# Mutations in a nanobody modelled against a DUF3861 protein

The binder covers a largely helical surface of a DUF3861 domain-containing protein from Alphaproteobacteria, where a hydrophobic patch is bordered by charged side chains and loops. All structures and outcomes below are predicted by a structural model and remain unverified by experiment.

Target: MAHTYRVTVERLEGGVPSAADEALVFQTTNHDDLFKILSAVRQKQLLAEDETAEFTIGLKLFAEVLMRHRADPPFKELFPHIGSFMKSLKR

Starting nanobody: QVQLQESGGGLVQAGGSLRLSCAASGNTENVDDMGWYRQAPGKEREFVAGIRDERTNYADSVKGRFTISRDNAKNTVYLQMNSLKPEDTAVYYCAAIRSEWFDEYWGQGTQVTVSS

A model of the two together, with the target as the first chain:
């Protein structure tokens, strides 16, 4: 079952959203529950706490696009390596 | 655990058609990417066609001749192969990928032989 998310990227200046830059906002669909994945990665304690969300969200958003284009260069050649990496994260 | 069972392979004359089937059973929840690979003698296994949701992808060598489709009610994926050529001769493998950690599942393969 697919899950839909809204992603917002805001530049911060002094800890508050920049008045000079508009936020990037987009919707994305992922086959995984990202919050469930985040919990799983956090429990592995491979990363600092502040890096766990950065890594997990980046990984799953990238992987969804990669799967969609797995037959096309340049994604085709990367696909088996990402698969191996994902397997090493599983536990 | 996911089990994949291919069927529909055989011997066919060049220019003919064949339809392969791959039925998935077991824990098929979150198995959202399925496809076909093939391996000819002495060659590496190569991607043929894939389906994920409604999106399909094909290797250039089969585009326009092969069509992948899915029956979600039966957890079955099909590969319709038309205008077959001797170079399509290979063992065809069904594969499925579970999205969470990219676990791969493979069938045992079905032989397709295209005679001239």
């Amino acid at each position: 079952m697919a899950h839909t998310y809204r992603v917002t990227v805001e530049r911060l200046e002094g800890g508050v959203p920049s008045a000079a830059d508009e936020a990037l906002v987009f919707q994305t669909t992922n086959h995984d529950d990202l919050f469930k994945i985040l919990s799983a990665v956090r429990q592995k304690q491979l990363l600092a706490e502040d890096e766990t969300a950065e890594f997990t969200i980046g990984l799953k958003l990238f992987a969804e696009v990669l799967m969609r284009h797995r037959a096309d260069p340049p994604f085709k050649e990367l696909f088996p390596h990402i698969g191996s990496f994902m397997k090493s994260l599983k536990r | 655990q996911v089990q994949l069972q291919e069927s529909g392979g055989g011997l066919v004359q060049a220019g003919g058609s064949l339809r392969l089937s791959c039925a998935a059973s077991g824990n098929t929840e979150n198995v959202d990417d399925m496809g076909w690979y093939r391996q000819a003698p002495g060659k590496e296994r190569e991607f043929v066609a894939g389906i994920r949701d409604e999106r399909t992808n094909y290797a250039d060598s089969v585009k326009g001749r092969f069509t992948i489709s899915r029956d979600n009610a039966k957890n079955t994926v099909y590969l319709q192969m038309n205008s077959l050529k001797p170079e399509d001769t290979a063992v065809y493998y069904c594969a499925a990928i579970r999205s969470e950690w990219f676990d791969e599942y493979w069938g045992q393969g079905t032989q397709v032989t295209v005679s001239s």

Numbering is sequential along each chain. Mutations always refer to the binder, and each variant is compared with its parent, the best design so far.

## 1. D32M+S99A

Binder D32, in CDR1, rests against target H31, while S99, in CDR3, hydrogen-bonds to target D32 and, through its backbone, to K60. The model predicts impaired binding. No reliable pose emerges, so neither mutation can be singled out, and the parent stays.

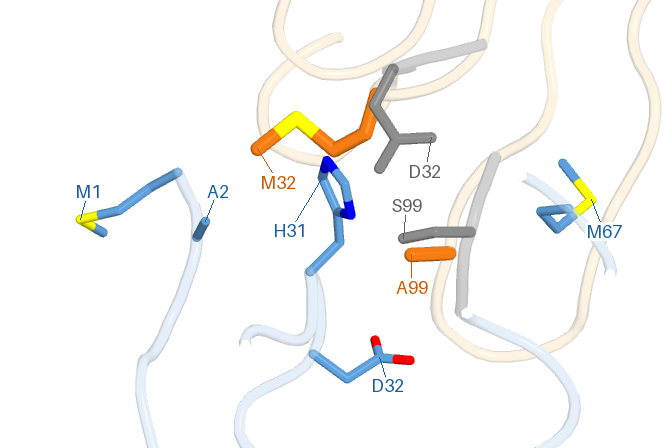
Close-up of D32M+S99A near target H31, D32 and M67, with old side chains gray, new ones orange and target residues blue. Only one of the repeated predictions is pictured each time, with dashes for its possible hydrogen bonds; the text follows the consensus of the predictions, so the two can differ.

## 2. D32M

Methionine again replaces the aspartate beside target H31, this time alone. The likely result is worse binding. The complex cannot be modelled with confidence, leaving the cause unclear, but D32M is evidently enough to set back this parent.

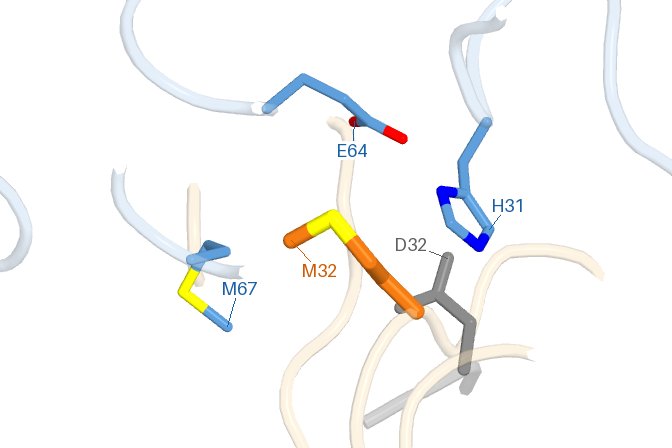
D32M with target H31, E64 and M67.

## 3. R52M

R52, in CDR2, hydrogen-bonds to target H31, lies against H31 and M67, and forms a salt bridge with E64. The predicted verdict on R52M is neutral. Methionine touches target H31, M67 and R68, and this packing may offset the lost polar bonds. The mutation is not kept.

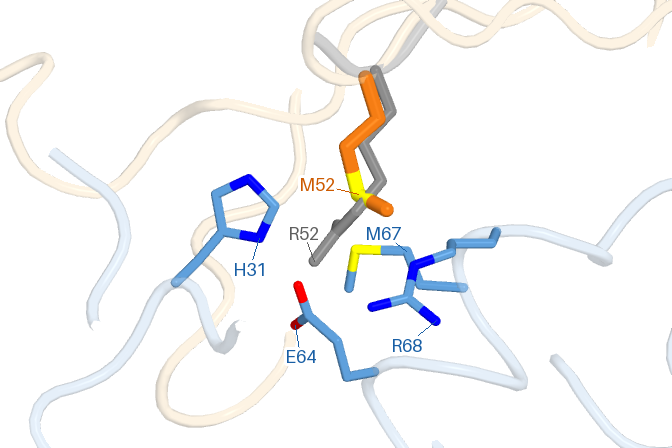
R52M with target H31, E64, M67 and R68.

## 4. W101I

W101, in CDR3, lies against target I37, L89 and K90. Isoleucine makes the modelled binder far less sticky toward the target, and no dependable pose is found. A short, branched side chain probably cannot span the surface that the indole covers.

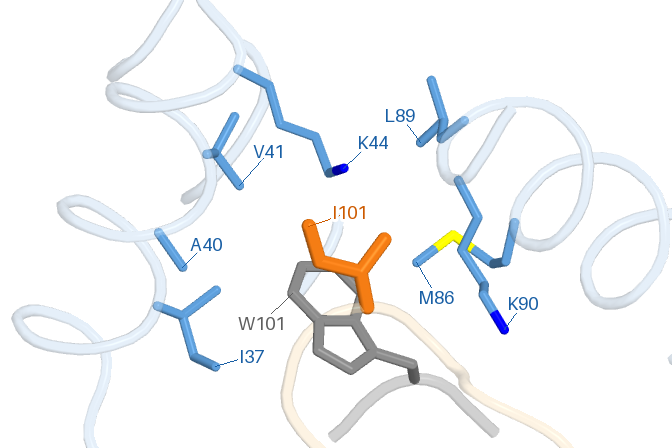
W101I with target I37, M86, L89 and K90.

## 5. W101Y

The same tryptophan, on target I37, L89 and K90, becomes tyrosine. This is predicted to reduce affinity. Tyrosine retains target L89 and K90 and reaches K44 but leaves I37, and binder E100 loses its backbone hydrogen bond to target D32. A single ring appears only a partial substitute, and W101 stays.

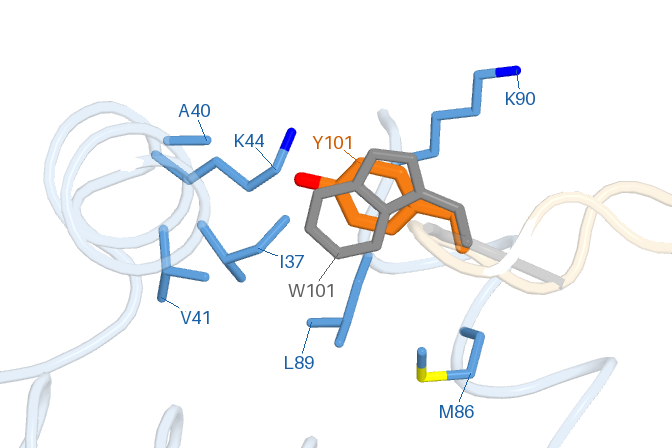
W101Y with target I37, K44, L89 and K90.

## 6. D33E+R52M+R55Y

D33, in CDR1, touches target M67 and pairs with R70. In CDR2, R52 contacts target H31, M67 and E64, while R55 sits against the like-charged R68. With these mutations, engagement will likely be greatly enhanced, and the variant becomes the parent.

E33 keeps the salt bridge and adds packing on target R70, M52 meets H31, M67 and R68, and Y55 lies on R68. Relief of charge repulsion and the longer reach of glutamate are plausible causes, though neither is isolated. Binder D32 and D53 now sit near the acidic target E64.

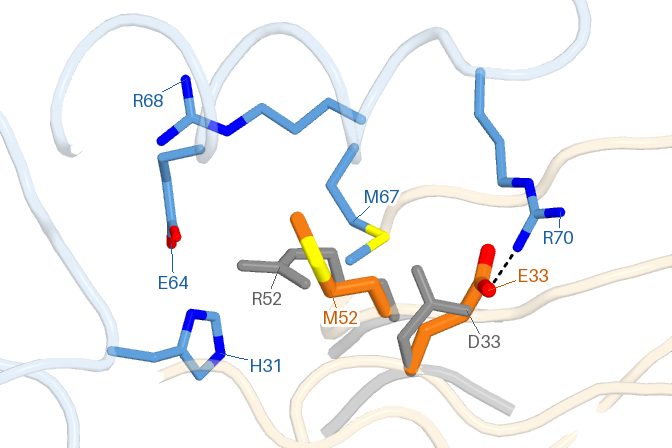
R52M and D33E with target H31, E64, M67, R68 and R70.

## 7. M52L+D53Y+N57K

In CDR2, M52 touches target H31, M67 and R68, D53 hydrogen-bonds to H31, and N57 bonds to the backbone of R68, R70 and A71. The model indicates severely impaired binding, with no trustworthy pose. Lost hydrogen bonds or a lysine near the target's arginines could be responsible. The parent is retained.

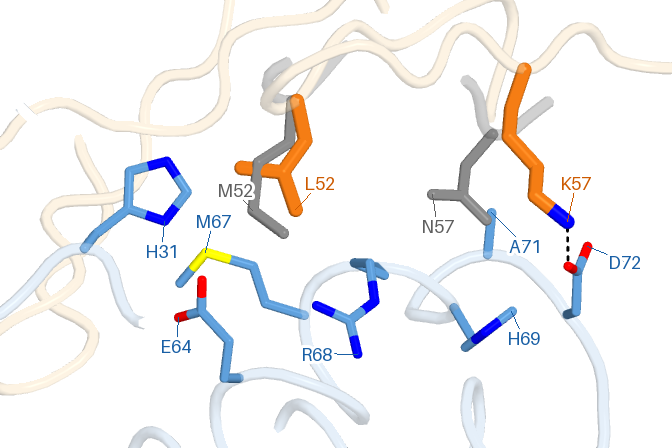
N57K and M52L with target H31, M67, R68, H69 and A71.

## 8. E29W

E29, in CDR1, only grazes target M1. The likely result is no change in binding. Tryptophan makes equally marginal contact, suggesting that this position is too peripheral to matter much, and it is not adopted.

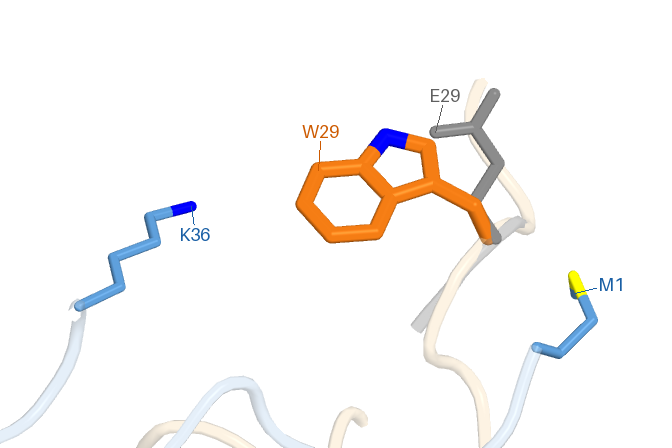
E29W with target M1 and K36.

## 9. E104I

E104, in CDR3, forms a salt bridge with target K87. The computed verdict on E104I is strongly unfavorable. The model settles on no convincing pose. Isoleucine cannot pair with lysine, so this salt bridge may be an important anchor, and E104 stays.

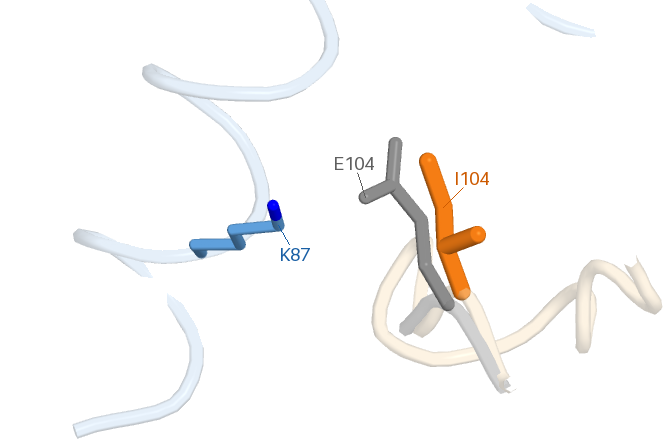
E104I, laid onto the parent's pose, with target K87.

## 10. D32M

In the current parent, binder D32 touches target H31 and lies near the like-charged E64. Methionine makes the modelled binder stickier and is carried forward. M32 packs against target H31 and M67, and the repulsion disappears.

The same mutation was unfavorable in variant 2, when binder R52 still paired with target E64. Removing the acid may pay only once that arginine is gone.

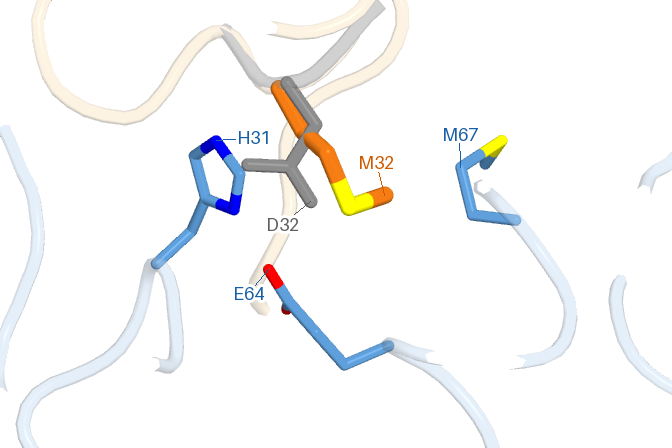
D32M with target H31, E64 and M67.

## 11. S99A+F102W

In CDR3, S99 touches target H31 and hydrogen-bonds to D32 and K60, while F102 sits on A63, M67, F79 and M86. The pair is predicted to enhance affinity and becomes the parent. A99 keeps only the contact with target H31, whereas W102 adds L66, I82 and G83. Fuller coverage of the hydrophobic patch is a likely explanation, although the mutations are not tested separately here.

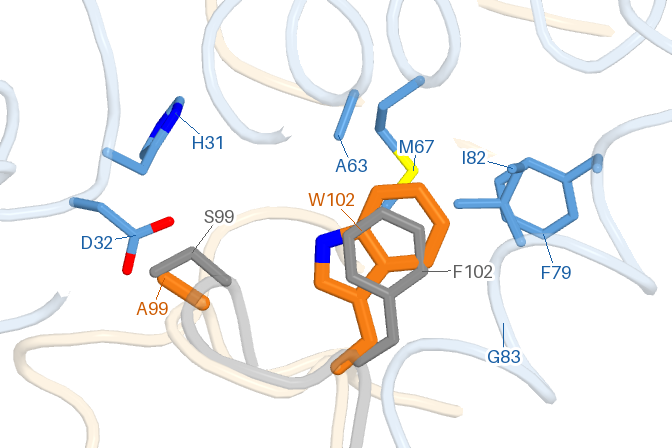
F102W and S99A with target H31, D32, A63, M67, F79 and I82.

## 12. N57R+A99G+W101Y

N57 hydrogen-bonds to the backbone of target M67, R68, R70 and A71. A99 touches target H31, and W101 covers I37, L89 and K90. With these mutations, engagement will likely be greatly impaired, so the parent stands.

R57 loses the backbone bonds and brings positive charge to target R70, which parts from binder Y37. G99 makes little contact, and Y101 again trades target I37 for K44. Each change may contribute.

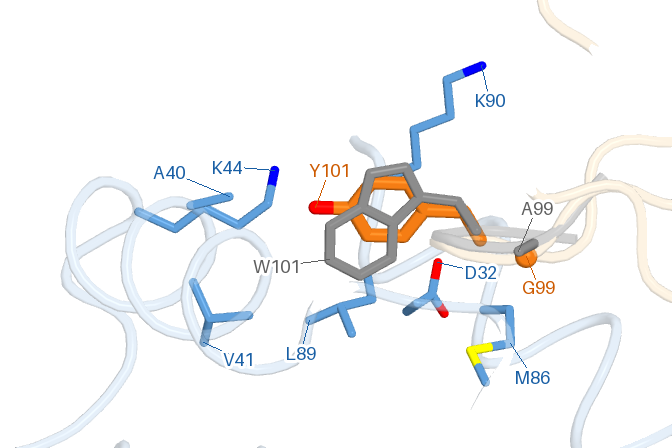
W101Y and A99G with target D32, K44, L89 and K90.

## 13. E33D+Y55H

E33 packs on target M67 and R70 and pairs with the latter, while Y55 rests on R68. The model predicts impaired binding. D33 keeps the salt bridge but loses packing on target R70, H55 still touches R68, and binder N57 loses some backbone bonds. The smaller side chains may fit this edge less snugly, and neither is kept.

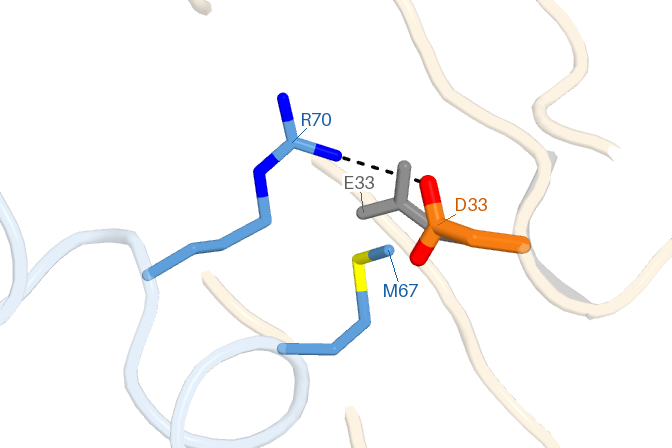
E33D with target M67 and R70.

## 14. Y55R+I97F

Y55 lies on target R68, and I97, in CDR3, on M67. The likely result is worse binding, leaving the parent in place. R55 hydrogen-bonds to target H69 and the R68 backbone, and F97 adds F79. However, binder N57 loses its bonds to the backbone of target R70 and A71, which may outweigh those gains.

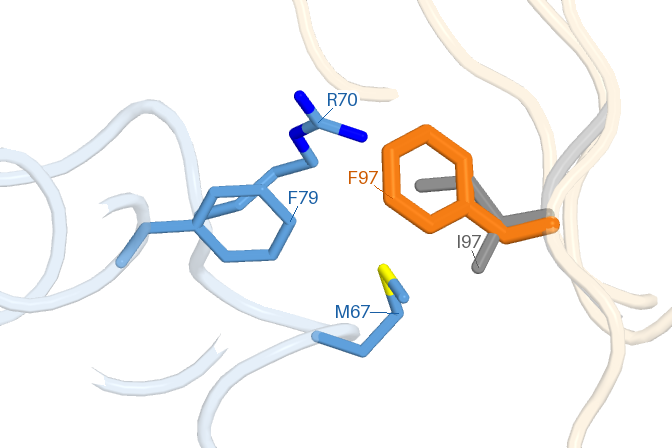
I97F with target M67, R70 and F79.

## 15. E29M+N57G+W102F

E29 brushes target M1, N57 grips the backbone around R70, and W102 covers the hydrophobic patch. The predicted verdict is unfavorable, and nothing is carried forward.

M29 remains peripheral, G57 scarcely reaches target A71, and F102 gives up L66, F79 and G83. Salt bridges from binder K63 to target D72 and binder E104 to target K87 also vanish. The smaller residues at 57 and 102 are the likelier causes.

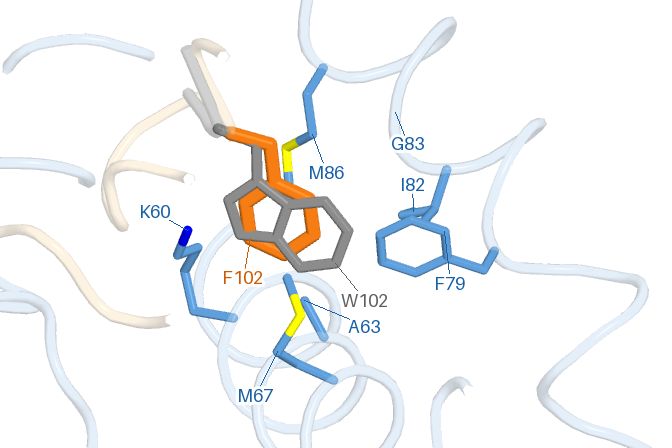
W102F with target A63, M67, F79, I82, G83 and M86.

## 16. M52R

M52 touches target H31, M67 and R68. Restoring arginine makes the modelled binder far less sticky, and M52 stays. R52 regains the salt bridge to target E64 but sits close to R68, while binder E33 and N57 lose contacts with target M67.

The opposite swap was neutral in variant 3, so the penalty apparently depends on the mutations acquired since. Repulsion from target R68 may be part of it.

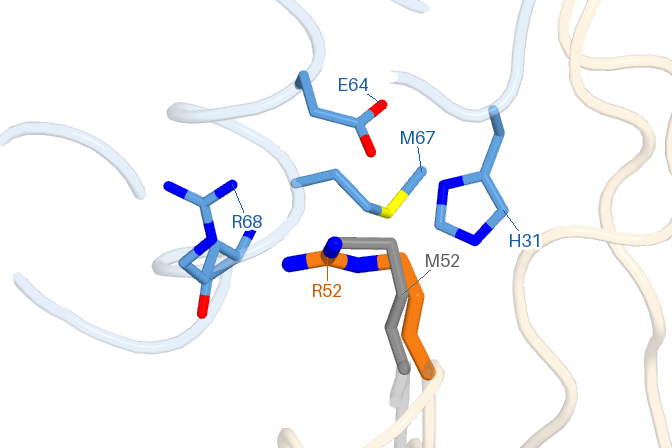
M52R with target H31, E64, M67 and R68.

## Final design and target preferences

The best design is variant 11, which carries D32M+D33E+R52M+R55Y+S99A+F102W. It has a confidently modelled interface and is predicted to bind far better than the starting nanobody.

Final sequence: QVQLQESGGGLVQAGGSLRLSCAASGNTENVMEMGWYRQAPGKEREFVAGIMDEYTNYADSVKGRFTISRDNAKNTVYLQMNSLKPEDTAVYYCAAIRAEWWDEYWGQGTQVTVSS

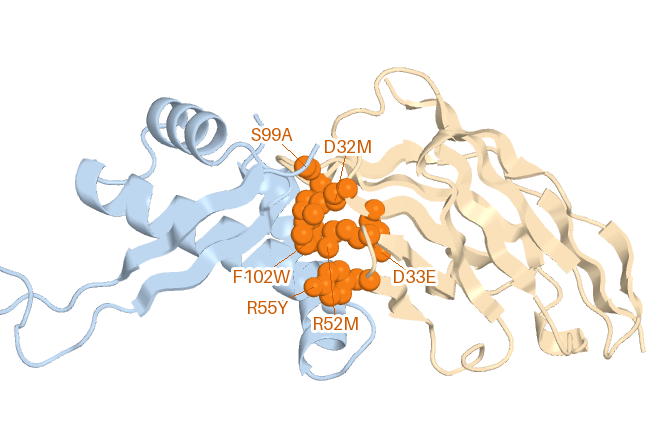
The final complex, with the target pale blue, the binder pale orange and side chains that differ from the start as orange spheres.

The predictions favor large aromatic side chains in CDR3: binder W101 over target I37, L89 and K90, and W102 on the patch around M67, F79 and M86. They favor acids facing the basic rim, with binder E104 at target K87 and E33 at R70. Near target H31, M67 and R68, they prefer uncharged packing from binder M52 and Y55, joined by M32 once those changes are in place. Binder N57 appears well suited to bonding with the target backbone around R70.

The predictions disfavor shrinking W101, removing the charge at 104, and placing arginine at 52 in the final design. Every variant that replaces N57, shrinks W102 or substitutes Y55 also fares worse, though always alongside other mutations. Binder position 29 appears to offer little.